Mutating an antibody Fv against Shimazuella GTP cyclohydrolase

The antibody covers a mostly helical surface of GTP cyclohydrolase from Shimazuella. An exposed leucine lies among charged and polar side chains, and neighboring loops add both positive and negative charges. All structures and effects on binding described here are computed predictions, not measurements.

Target sequence: MFLAHLHYQRPFDVVQLHVEAHRSYLETLYASGKLIVSGPKMDKSGGIILFATTDRQEVEAIISKDPYYTLDLATYEVIEFNPVKYDAKFADLYL

Starting antibody: VH: EVKLVESGGGLVQPGGSLKLSCAASGITISDYSMSWVRQTPEKRLEWVAYINDEEGGTYYPDTVKGRFTISRDNAKNSLYLQMSSLRSEDTAMYYCARPSTSKDPTDDANVWGAGTTVTVSS VL: DIQMTQSPSSLSASLGGKVTITCKASQDIKDVLAWYQHKPGKGPRLLIQYADTLAPDIPSRFTGSGSGRDYSFSISNLEPEDIAIYYCLQLYSPFTFGGGTQLEIK

Here is the predicted structure of the unmutated complex.
Amino acid sequence: MFLAHLHYQRPFDVVQLHVEAHRSYLETLYASGKLIVSGPKMDKSGGIILFATTDRQEVEAIISKDPYYTLDLATYEVIEFNPVKYDAKFADLYL
Amino acid sequence: EVKLVESGGGLVQPGGSLKLSCAASGITISDYSMSWVRQTPEKRLEWVAYINDEEGGTYYPDTVKGRFTISRDNAKNSLYLQMSSLRSEDTAMYYCARPSTSKDPTDDANVWGAGTTVTVSS
Amino acid sequence: DIQMTQSPSSLSASLGGKVTITCKASQDIKDVLAWYQHKPGKGPRLLIQYADTLAPDIPSRFTGSGSGRDYSFSISNLEPEDIAIYYCLQLYSPFTFGGGTQLEIK
């Protein structure tokens, strides 16, 4: 399972000018079943994206088309982890 | 069809206040970033206020900061510009707008109203 | 602030001809630049977004190009309805407009 940790590289007020474009892109990924959950960090320093796909190459392709990536507004740390435990209400994500 | 209709312009004395309204139809303005833009008598376009689609995110240029306040009422699908301490240089046609930074060629929600005139004169 | 320098401030051209307008940004704006047409009594109309992408329902005789700091906008096969003021707008950082170009057709 893949998680991206975004770190903003520009002031928040510049990043926020592009949030609509970023969210519009993410909606296409939710519609195609590629994302599980995403959102900004509470301290406004970046964001988190949890991927549904298990293909690292696909994760990197998705990131490369994100407006926050193409406009140099954020860097992305991709973390792969093994979800050995999860709440029962999330069981459908792995069945 | 998306429409933005501005109202509330008029003649006001220097130091006065005025509240502009923008009624939207065919678009849910809470889903989008919205702006006020003005055209001066010299035909310059100047951005004067921005509100993003996240709660509480507003931004102003230094020329109006502290004097102008952008807000919206989602129940009325309306955008507002509260102007105070008005100066003669604030005389302009004021537009309600949704300028878009999206690369999506199917995004047709880039819209502007026809404007409302504000004249600040003694 | 990112300053946009638009040239020329006015121009006159023949019906059916071609004109070119330029905008120079004070820094790299990552192609986040739009071109607008503005006529009296109407709101500005988007023609080109992201430097070179035609807006919906805009004729292909309008074109945009450029990158980094240097951008160009052209209208070919000029028609009487093209009489307007044209503006560039950068949207990478807090919004700024070029000074505008008044187009007249002889």
């Amino acid at each position: 399972m893949f998680l991206a940790h975004l770190h903003y590289q520009r002031p928040f007020d510049v990043v926020q000018l592009h949030v609509e474009a970023h969210r519009s892109y993410l909606e296409t990924l939710y519609a195609s079943g590629k994302l599980i959950v995403s959102g900004p960090k509470m301290d406004k320093s970046g964001g988190i994206i949890l991927f549904a796909t298990t293909d690292r190459q696909e994760v990197e392709a998705i990131i490369s088309k994100d407006p926050y990536y193409t406009l140099d507004l954020a860097t992305y740390e991709v973390i792969e982890f093994n979800p050995v435990k999860y709440d029962a209400k999330f069981a459908d994500l792995y069945l | 069809e998306v429409k933005l209709v501005e109202s509330g312009g008029g003649l006001v004395q220097p130091g006065g206040s005025l509240k502009l309204s923008c009624a939207a139809s065919g678009i849910t303005i809470s889903d989008y970033s919205m702006s006020w833009v003005r055209q001066t008598p010299e035909k310059r376009l100047e951005w004067v206020a921005y509100i993003n689609d996240e709660e509480g995110g507003t931004y102003y240029p230094d020329t109006v900061k502290g004097r102008f306040t952008i807000s919206r009422d989602n129940a009325k699908n309306s955008l507002y510009l509260q102007m105070s301490s008005l100066r003669s240089e604030d005389t302009a046609m004021y537009y309600c707008a949704r300028p878009s930074t999206s690369k999506d060629p199917t995004d047709d929600a880039n819209v502007w109203g026809a404007g409302t005139t504000v004249t600040v004169s003694s | 602030d990112i300053q946009m320098t638009q040239s020329p401030s006015s121009l006159s051209a023949s019906l059916g001809g071609k004109v070119t307008i330029t905008c120079k940004a004070s820094q790299d704006i990552k192609d986040v630049l739009a071109w607008y047409q503005h006529k009296p009594g109407k709101g500005p109309r988007l023609l080109i977004q992201y430097a070179d992408t035609l807006a919906p329902d805009i004729p292909s005789r309008f074109t945009g190009s450029g990158s980094g700091r240097d951008y160009s906008f052209s209208i070919s096969n000029l028609e009487p309805e093209d009489i307007a003021i044209y503006y560039c707008l950068q949207l990478y950082s807090p919004f700024t407009f070029g000074g505008g170009t008044q187009l007249e057709i002889k």

Residues are numbered sequentially along each chain, not by an antibody convention. Initially, the heavy chain meets target Asp13, Gln16, Leu17, Glu20 and Arg23, while the light chain reaches target Arg10, Leu17, His18 and Leu71 to Leu73. Each variant is compared with its parent, the best design so far.

1. Heavy tyrosine 32 is mutated to glutamate and light phenylalanine 95 to tyrosine. Tyr32 rests against target Glu20, and Phe95 grazes target Leu17. The variant shows reduced predicted binding and is discarded. No reliable pose emerges, so repulsion between the new glutamate and target Glu20 is only a conjecture.

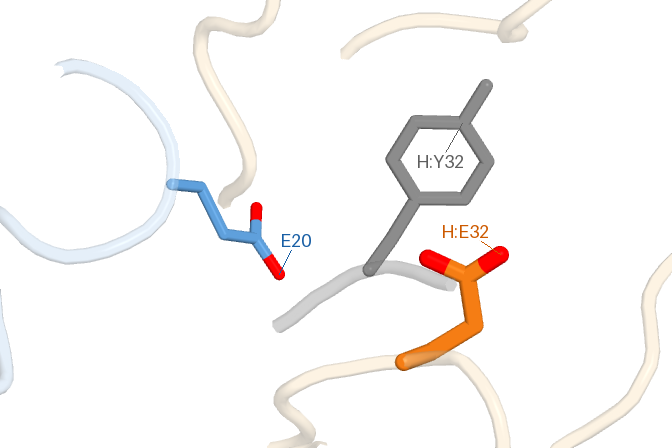
Heavy tyrosine 32 to glutamate beside target Glu20, with the old side chain gray, the new one orange and the target blue. These views use one predicted model apiece and draw its polar contacts as dashes; the text counts only contacts that most of the models share.

2. Light lysine 30, which lies against target Leu71 and forms a salt bridge with target Asp72, is mutated to glycine. Predicted binding worsens, and the parent stays. The variant's placement is uncertain, but glycine has no side chain to supply either contact, which plausibly explains the loss.

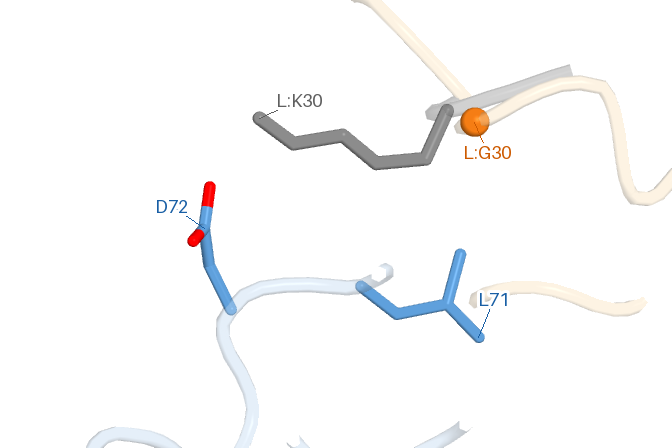
Light lysine 30 to glycine, with target Leu71 and Asp72.

3. Heavy serine 100 is mutated to threonine and heavy serine 102 to aspartate. Ser100 has no consistent contact, and Ser102 grazes target Ala21. Engineered into the parent, the pair is predicted to tighten binding, and both are kept. Heavy Thr100, Asp102 and Asn52 now hydrogen-bond to target Glu20, Ser24 and Gln16, respectively. These bonds apparently outweigh the cost of placing Asp102 near the like charge of target Glu20.

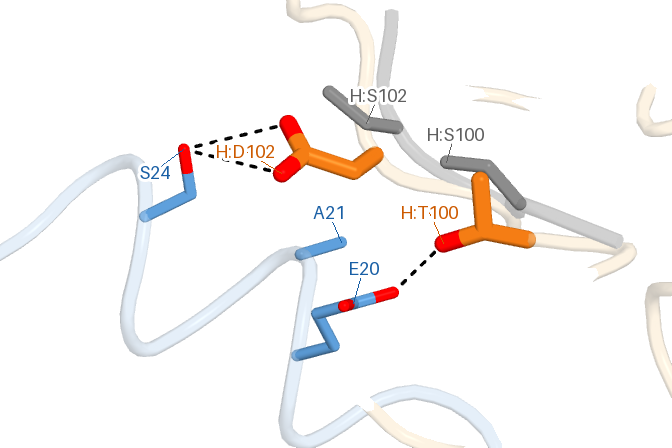
Heavy serine 100 to threonine and serine 102 to aspartate, with target Glu20, Ala21 and Ser24.

4. Heavy glutamate 54 is mutated to aspartate and heavy arginine 98 to lysine. Glu54 just reaches target Arg23, while Arg98 forms a salt bridge with target Glu20. By the model's reckoning, the variant binds more weakly, and it is dropped. Neither replacement holds a contact, and heavy Asn52 loses its bond to target Gln16. Conserving charge seems insufficient when side chains shorten.

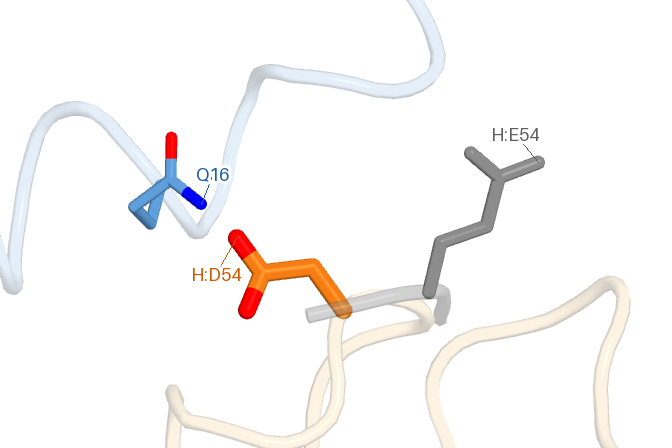
Heavy glutamate 54 to aspartate near target Gln16, with the parent overlaid on the new pose.

5. Light leucine 91, in marginal contact with target His18, is mutated to valine. The predicted effect is detrimental, so leucine stays. The valine's backbone bonds to target His18, but heavy Asn52 and Thr100 lose their hydrogen bonds and light Pro94 leaves target Leu17. The smaller, branched residue may shift how the loops sit.

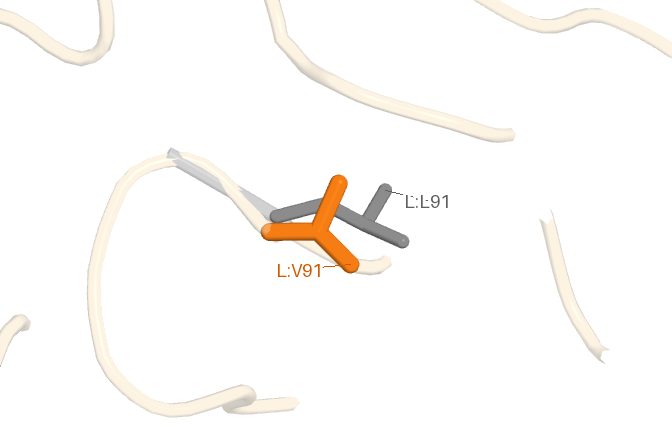
Light leucine 91 to valine, with no target residue near enough to draw.

6. Heavy glycine 57, which grazes target Gln16, is mutated to aspartate. With this mutation in place, predicted binding is much stronger, and the variant becomes the parent. Asp57 lies against target Phe12 and forms a salt bridge with target Lys44. Heavy Ser33 and light Tyr92 gain packing, although heavy Asn52 loses its hydrogen bond. The new charge pair is the likeliest source of the gain.

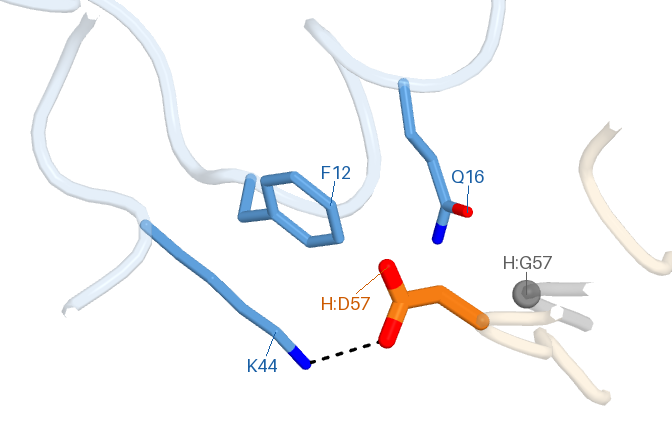
Heavy glycine 57 to aspartate, with target Phe12, Gln16 and Lys44.

7. Heavy glutamate 54 is mutated to phenylalanine and heavy lysine 103 to proline. Glu54 brushes target Arg23, and Lys103 has no lasting contact. The variant shows greatly reduced predicted binding and is discarded. Phe54 meets target Pro40 and Pro103 meets target Ala21, but packing on target Glu20 and Arg23 is lost. The new contacts may draw the heavy chain away from the helix.

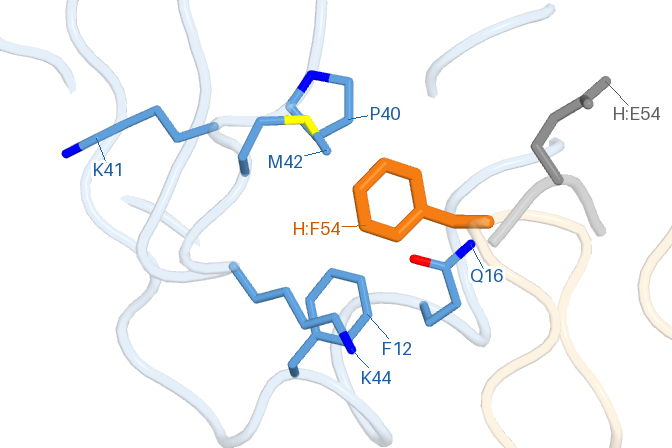
Heavy glutamate 54 to phenylalanine near target Phe12, Pro40 and Lys44, with the parent overlaid on the new pose.

8. Heavy glutamate 54 to phenylalanine is now paired with heavy aspartate 104 to glutamate. Glu54 lightly touches target Arg23, and Asp104 has no regular partner on the target. Predicted binding worsens sharply, and the parent stays. Phe54 contacts target Phe12 and Pro40, Glu104 remains unengaged, and packing on target Glu20 and Leu17 diminishes. Phe54, common to two large losses, is the natural suspect, though neither variant isolates it.

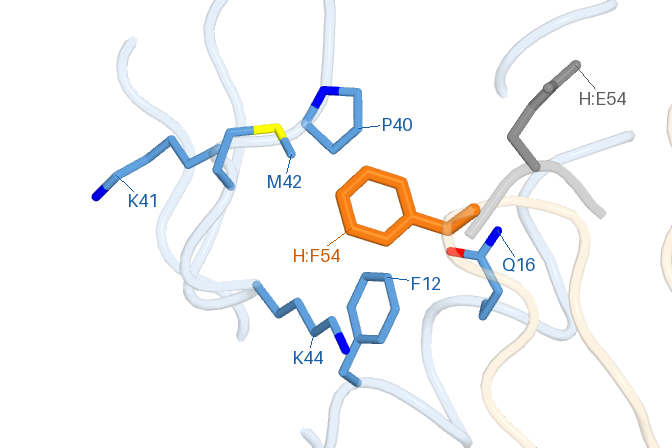
Heavy glutamate 54 to phenylalanine near target Phe12, Gln16 and Pro40, with the parent overlaid on this variant's pose.

9. Heavy threonine 101, which hydrogen-bonds to the backbone of target Leu17 and rests on target His18, is mutated to leucine. The mutation is predicted to loosen binding and is dropped. Leu101 finds no stable contact, and neighboring Asp102 loses its bond to target Ser24. The site appears to suit a small side chain bearing a hydroxyl.

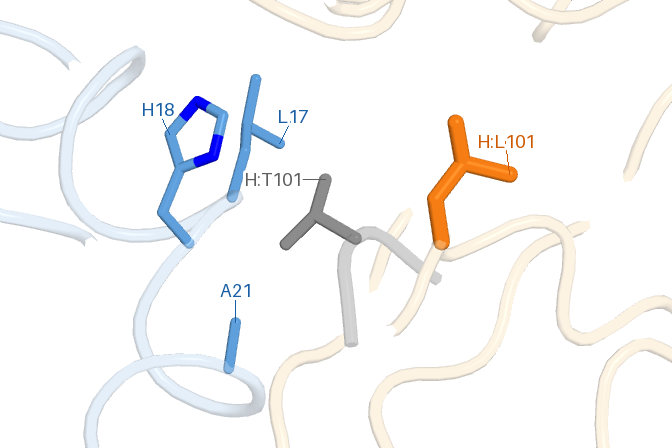
Heavy threonine 101 to leucine, with target Leu17, His18 and Ala21.

10. Heavy aspartate 53 is mutated to phenylalanine and heavy aspartate 57 to alanine. Asp53 pairs with target Arg23, while Asp57 pairs with target Lys44 and touches target Phe12. The variant is modelled as a weaker binder, so both aspartates stay. Phe53 spreads across target Val19, Glu20 and Arg23, and Ala57 only grazes target Phe12 and Gln16. The added packing probably cannot repay the lost salt bridges, which include one from heavy Glu55 to target Arg23.

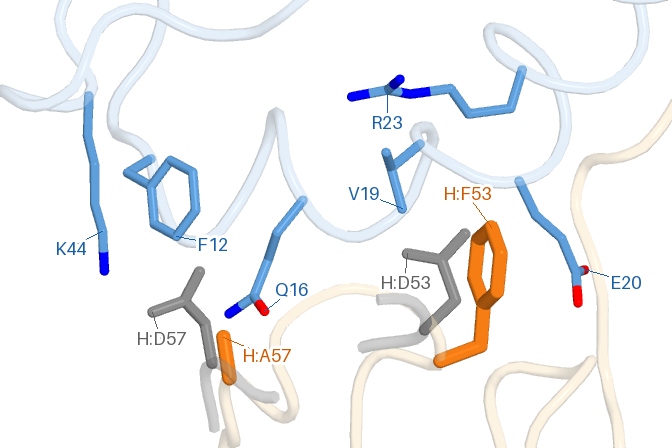
Heavy aspartate 53 to phenylalanine and aspartate 57 to alanine, with target Phe12, Val19, Glu20, Arg23 and Lys44.

11. Heavy tyrosine 50 is mutated to tryptophan and heavy aspartate 53 to proline. Tyr50 covers target Gln16 and Leu17 and bonds to the former's backbone, while Asp53 pairs with target Arg23. The computed effect is unfavorable, and the parent stays. Trp50 keeps the packing without the hydrogen bond, and Pro53 trades the salt bridge for contact with target Val19. Either polar loss could be responsible.

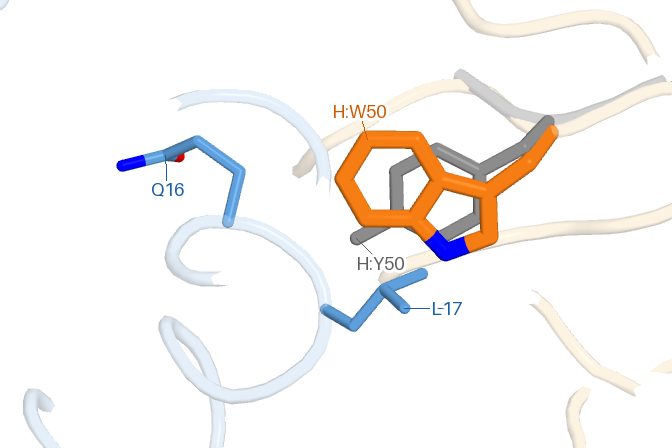
Heavy tyrosine 50 to tryptophan, with target Gln16 and Leu17.

12. Heavy tyrosine 59, which lies against target Asp13, is mutated to arginine. With arginine in place, predicted binding is much weaker, so tyrosine stays. Arg59 forms a salt bridge with target Asp13, yet heavy Tyr32, Trp47 and Asp53 lose packing on target Glu20, Leu17 and Arg23, respectively. A locally attractive charge pair seems to disturb the wider fit.

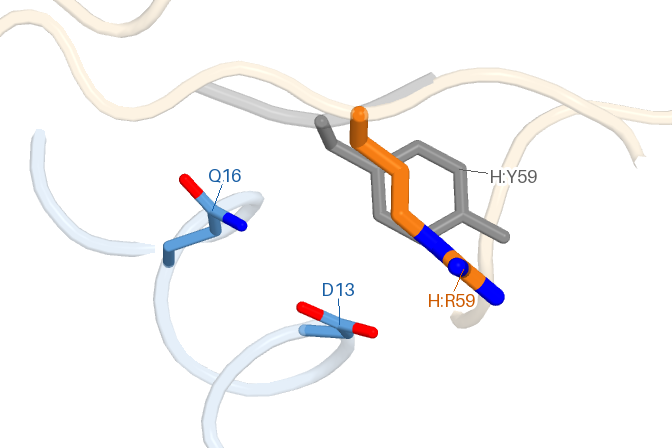
Heavy tyrosine 59 to arginine, with target Asp13 and Gln16.

13. Heavy tyrosine 32, resting against target Glu20, is mutated to histidine. The variant shows essentially unchanged predicted binding, and the parent is retained. His32 hydrogen-bonds to target Glu20, while heavy Ser33 loses its backbone bond and packing there. Gain and loss may roughly cancel.

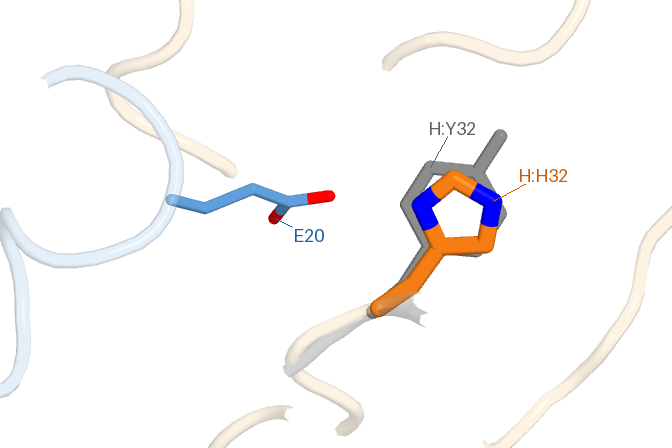
Heavy tyrosine 32 to histidine, with target Glu20.

14. Heavy aspartate 57 is mutated to histidine and light lysine 30 to arginine. The original residues form salt bridges with target Lys44 and Asp72, respectively. Predicted binding worsens greatly, and the variant is discarded. Arg30 keeps its bridge and touches target Leu71. His57 contacts target Phe12 and Gln16 and bonds to target Asp13, but lacks the bridge to target Lys44. That loss, along with heavy Ser33 releasing target Glu20, is a plausible cause.

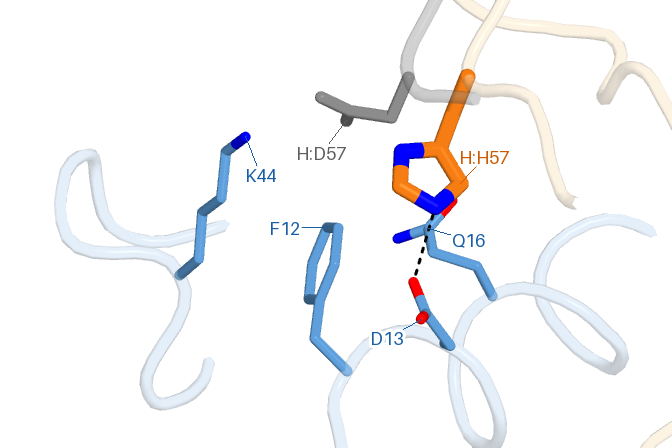
Heavy aspartate 57 to histidine, with target Phe12, Asp13, Gln16 and Lys44.

15. Heavy proline 99 is mutated to isoleucine and heavy lysine 103 to proline. Neither original residue consistently touches the target. Engineered into the parent, the pair is predicted to tighten binding, and both are kept. Pro103 settles on target Ala21, while Ile99 makes no steady contact. Heavy Ser33 gains a hydrogen bond to target Glu20 as the packing around it rearranges. Relocating the proline may reshape the loop favorably, but the contacts cannot apportion credit.

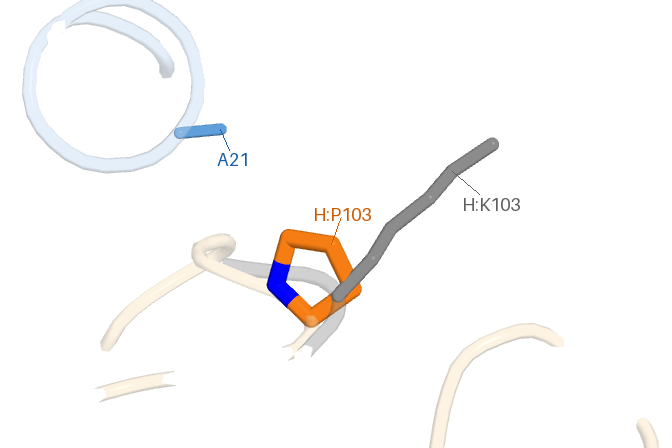
Heavy lysine 103 to proline, with target Ala21.

Variant 15 is the best design overall, with a confidently modelled interface and much stronger predicted binding than the starting antibody. Its mutations are all in the heavy chain: glycine 57 to aspartate, proline 99 to isoleucine, serine 100 to threonine, serine 102 to aspartate and lysine 103 to proline.

Final antibody: VH: EVKLVESGGGLVQPGGSLKLSCAASGITISDYSMSWVRQTPEKRLEWVAYINDEEGDTYYPDTVKGRFTISRDNAKNSLYLQMSSLRSEDTAMYYCARITTDPDPTDDANVWGAGTTVTVSS VL: DIQMTQSPSSLSASLGGKVTITCKASQDIKDVLAWYQHKPGKGPRLLIQYADTLAPDIPSRFTGSGSGRDYSFSISNLEPEDIAIYYCLQLYSPFTFGGGTQLEIK

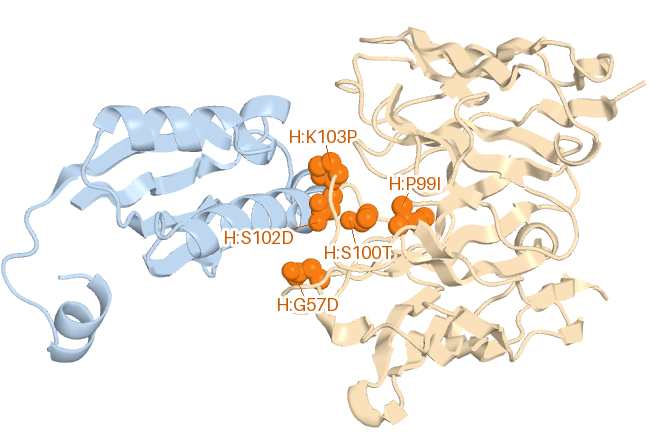
The final complex, with the target pale blue, the antibody pale orange and the mutated side chains as orange spheres.

Against this target, the predictions favor matched charges. Heavy Asp57 opposite target Lys44 gives the clearest gain. Heavy Asp53 and Glu54 face target Arg23, heavy Arg98 faces target Glu20, and light Lys30 faces target Asp72. Along the helix, they favor small hydrogen-bonding residues at heavy positions 33 and 100 to 102, with Ile99 and Pro103 taken together. Aromatics complete the modelled interface: heavy Trp47, heavy Tyr50 and light Phe95 around target Leu17, heavy Tyr59 on target Asp13, and light Tyr92 linking target Arg10, His18 and Leu71. Heavy position 32 tolerates histidine.

The predictions disfavor trading salt bridges or hydrogen bonds for hydrophobic bulk, as at heavy positions 53, 54 and 101, although only the last is tested alone. They also disfavor trimming light Lys30 or Leu91, shortening heavy Glu54 and Arg98 together, and adding a charge pair, as with heavy Arg59, at the expense of contacts elsewhere.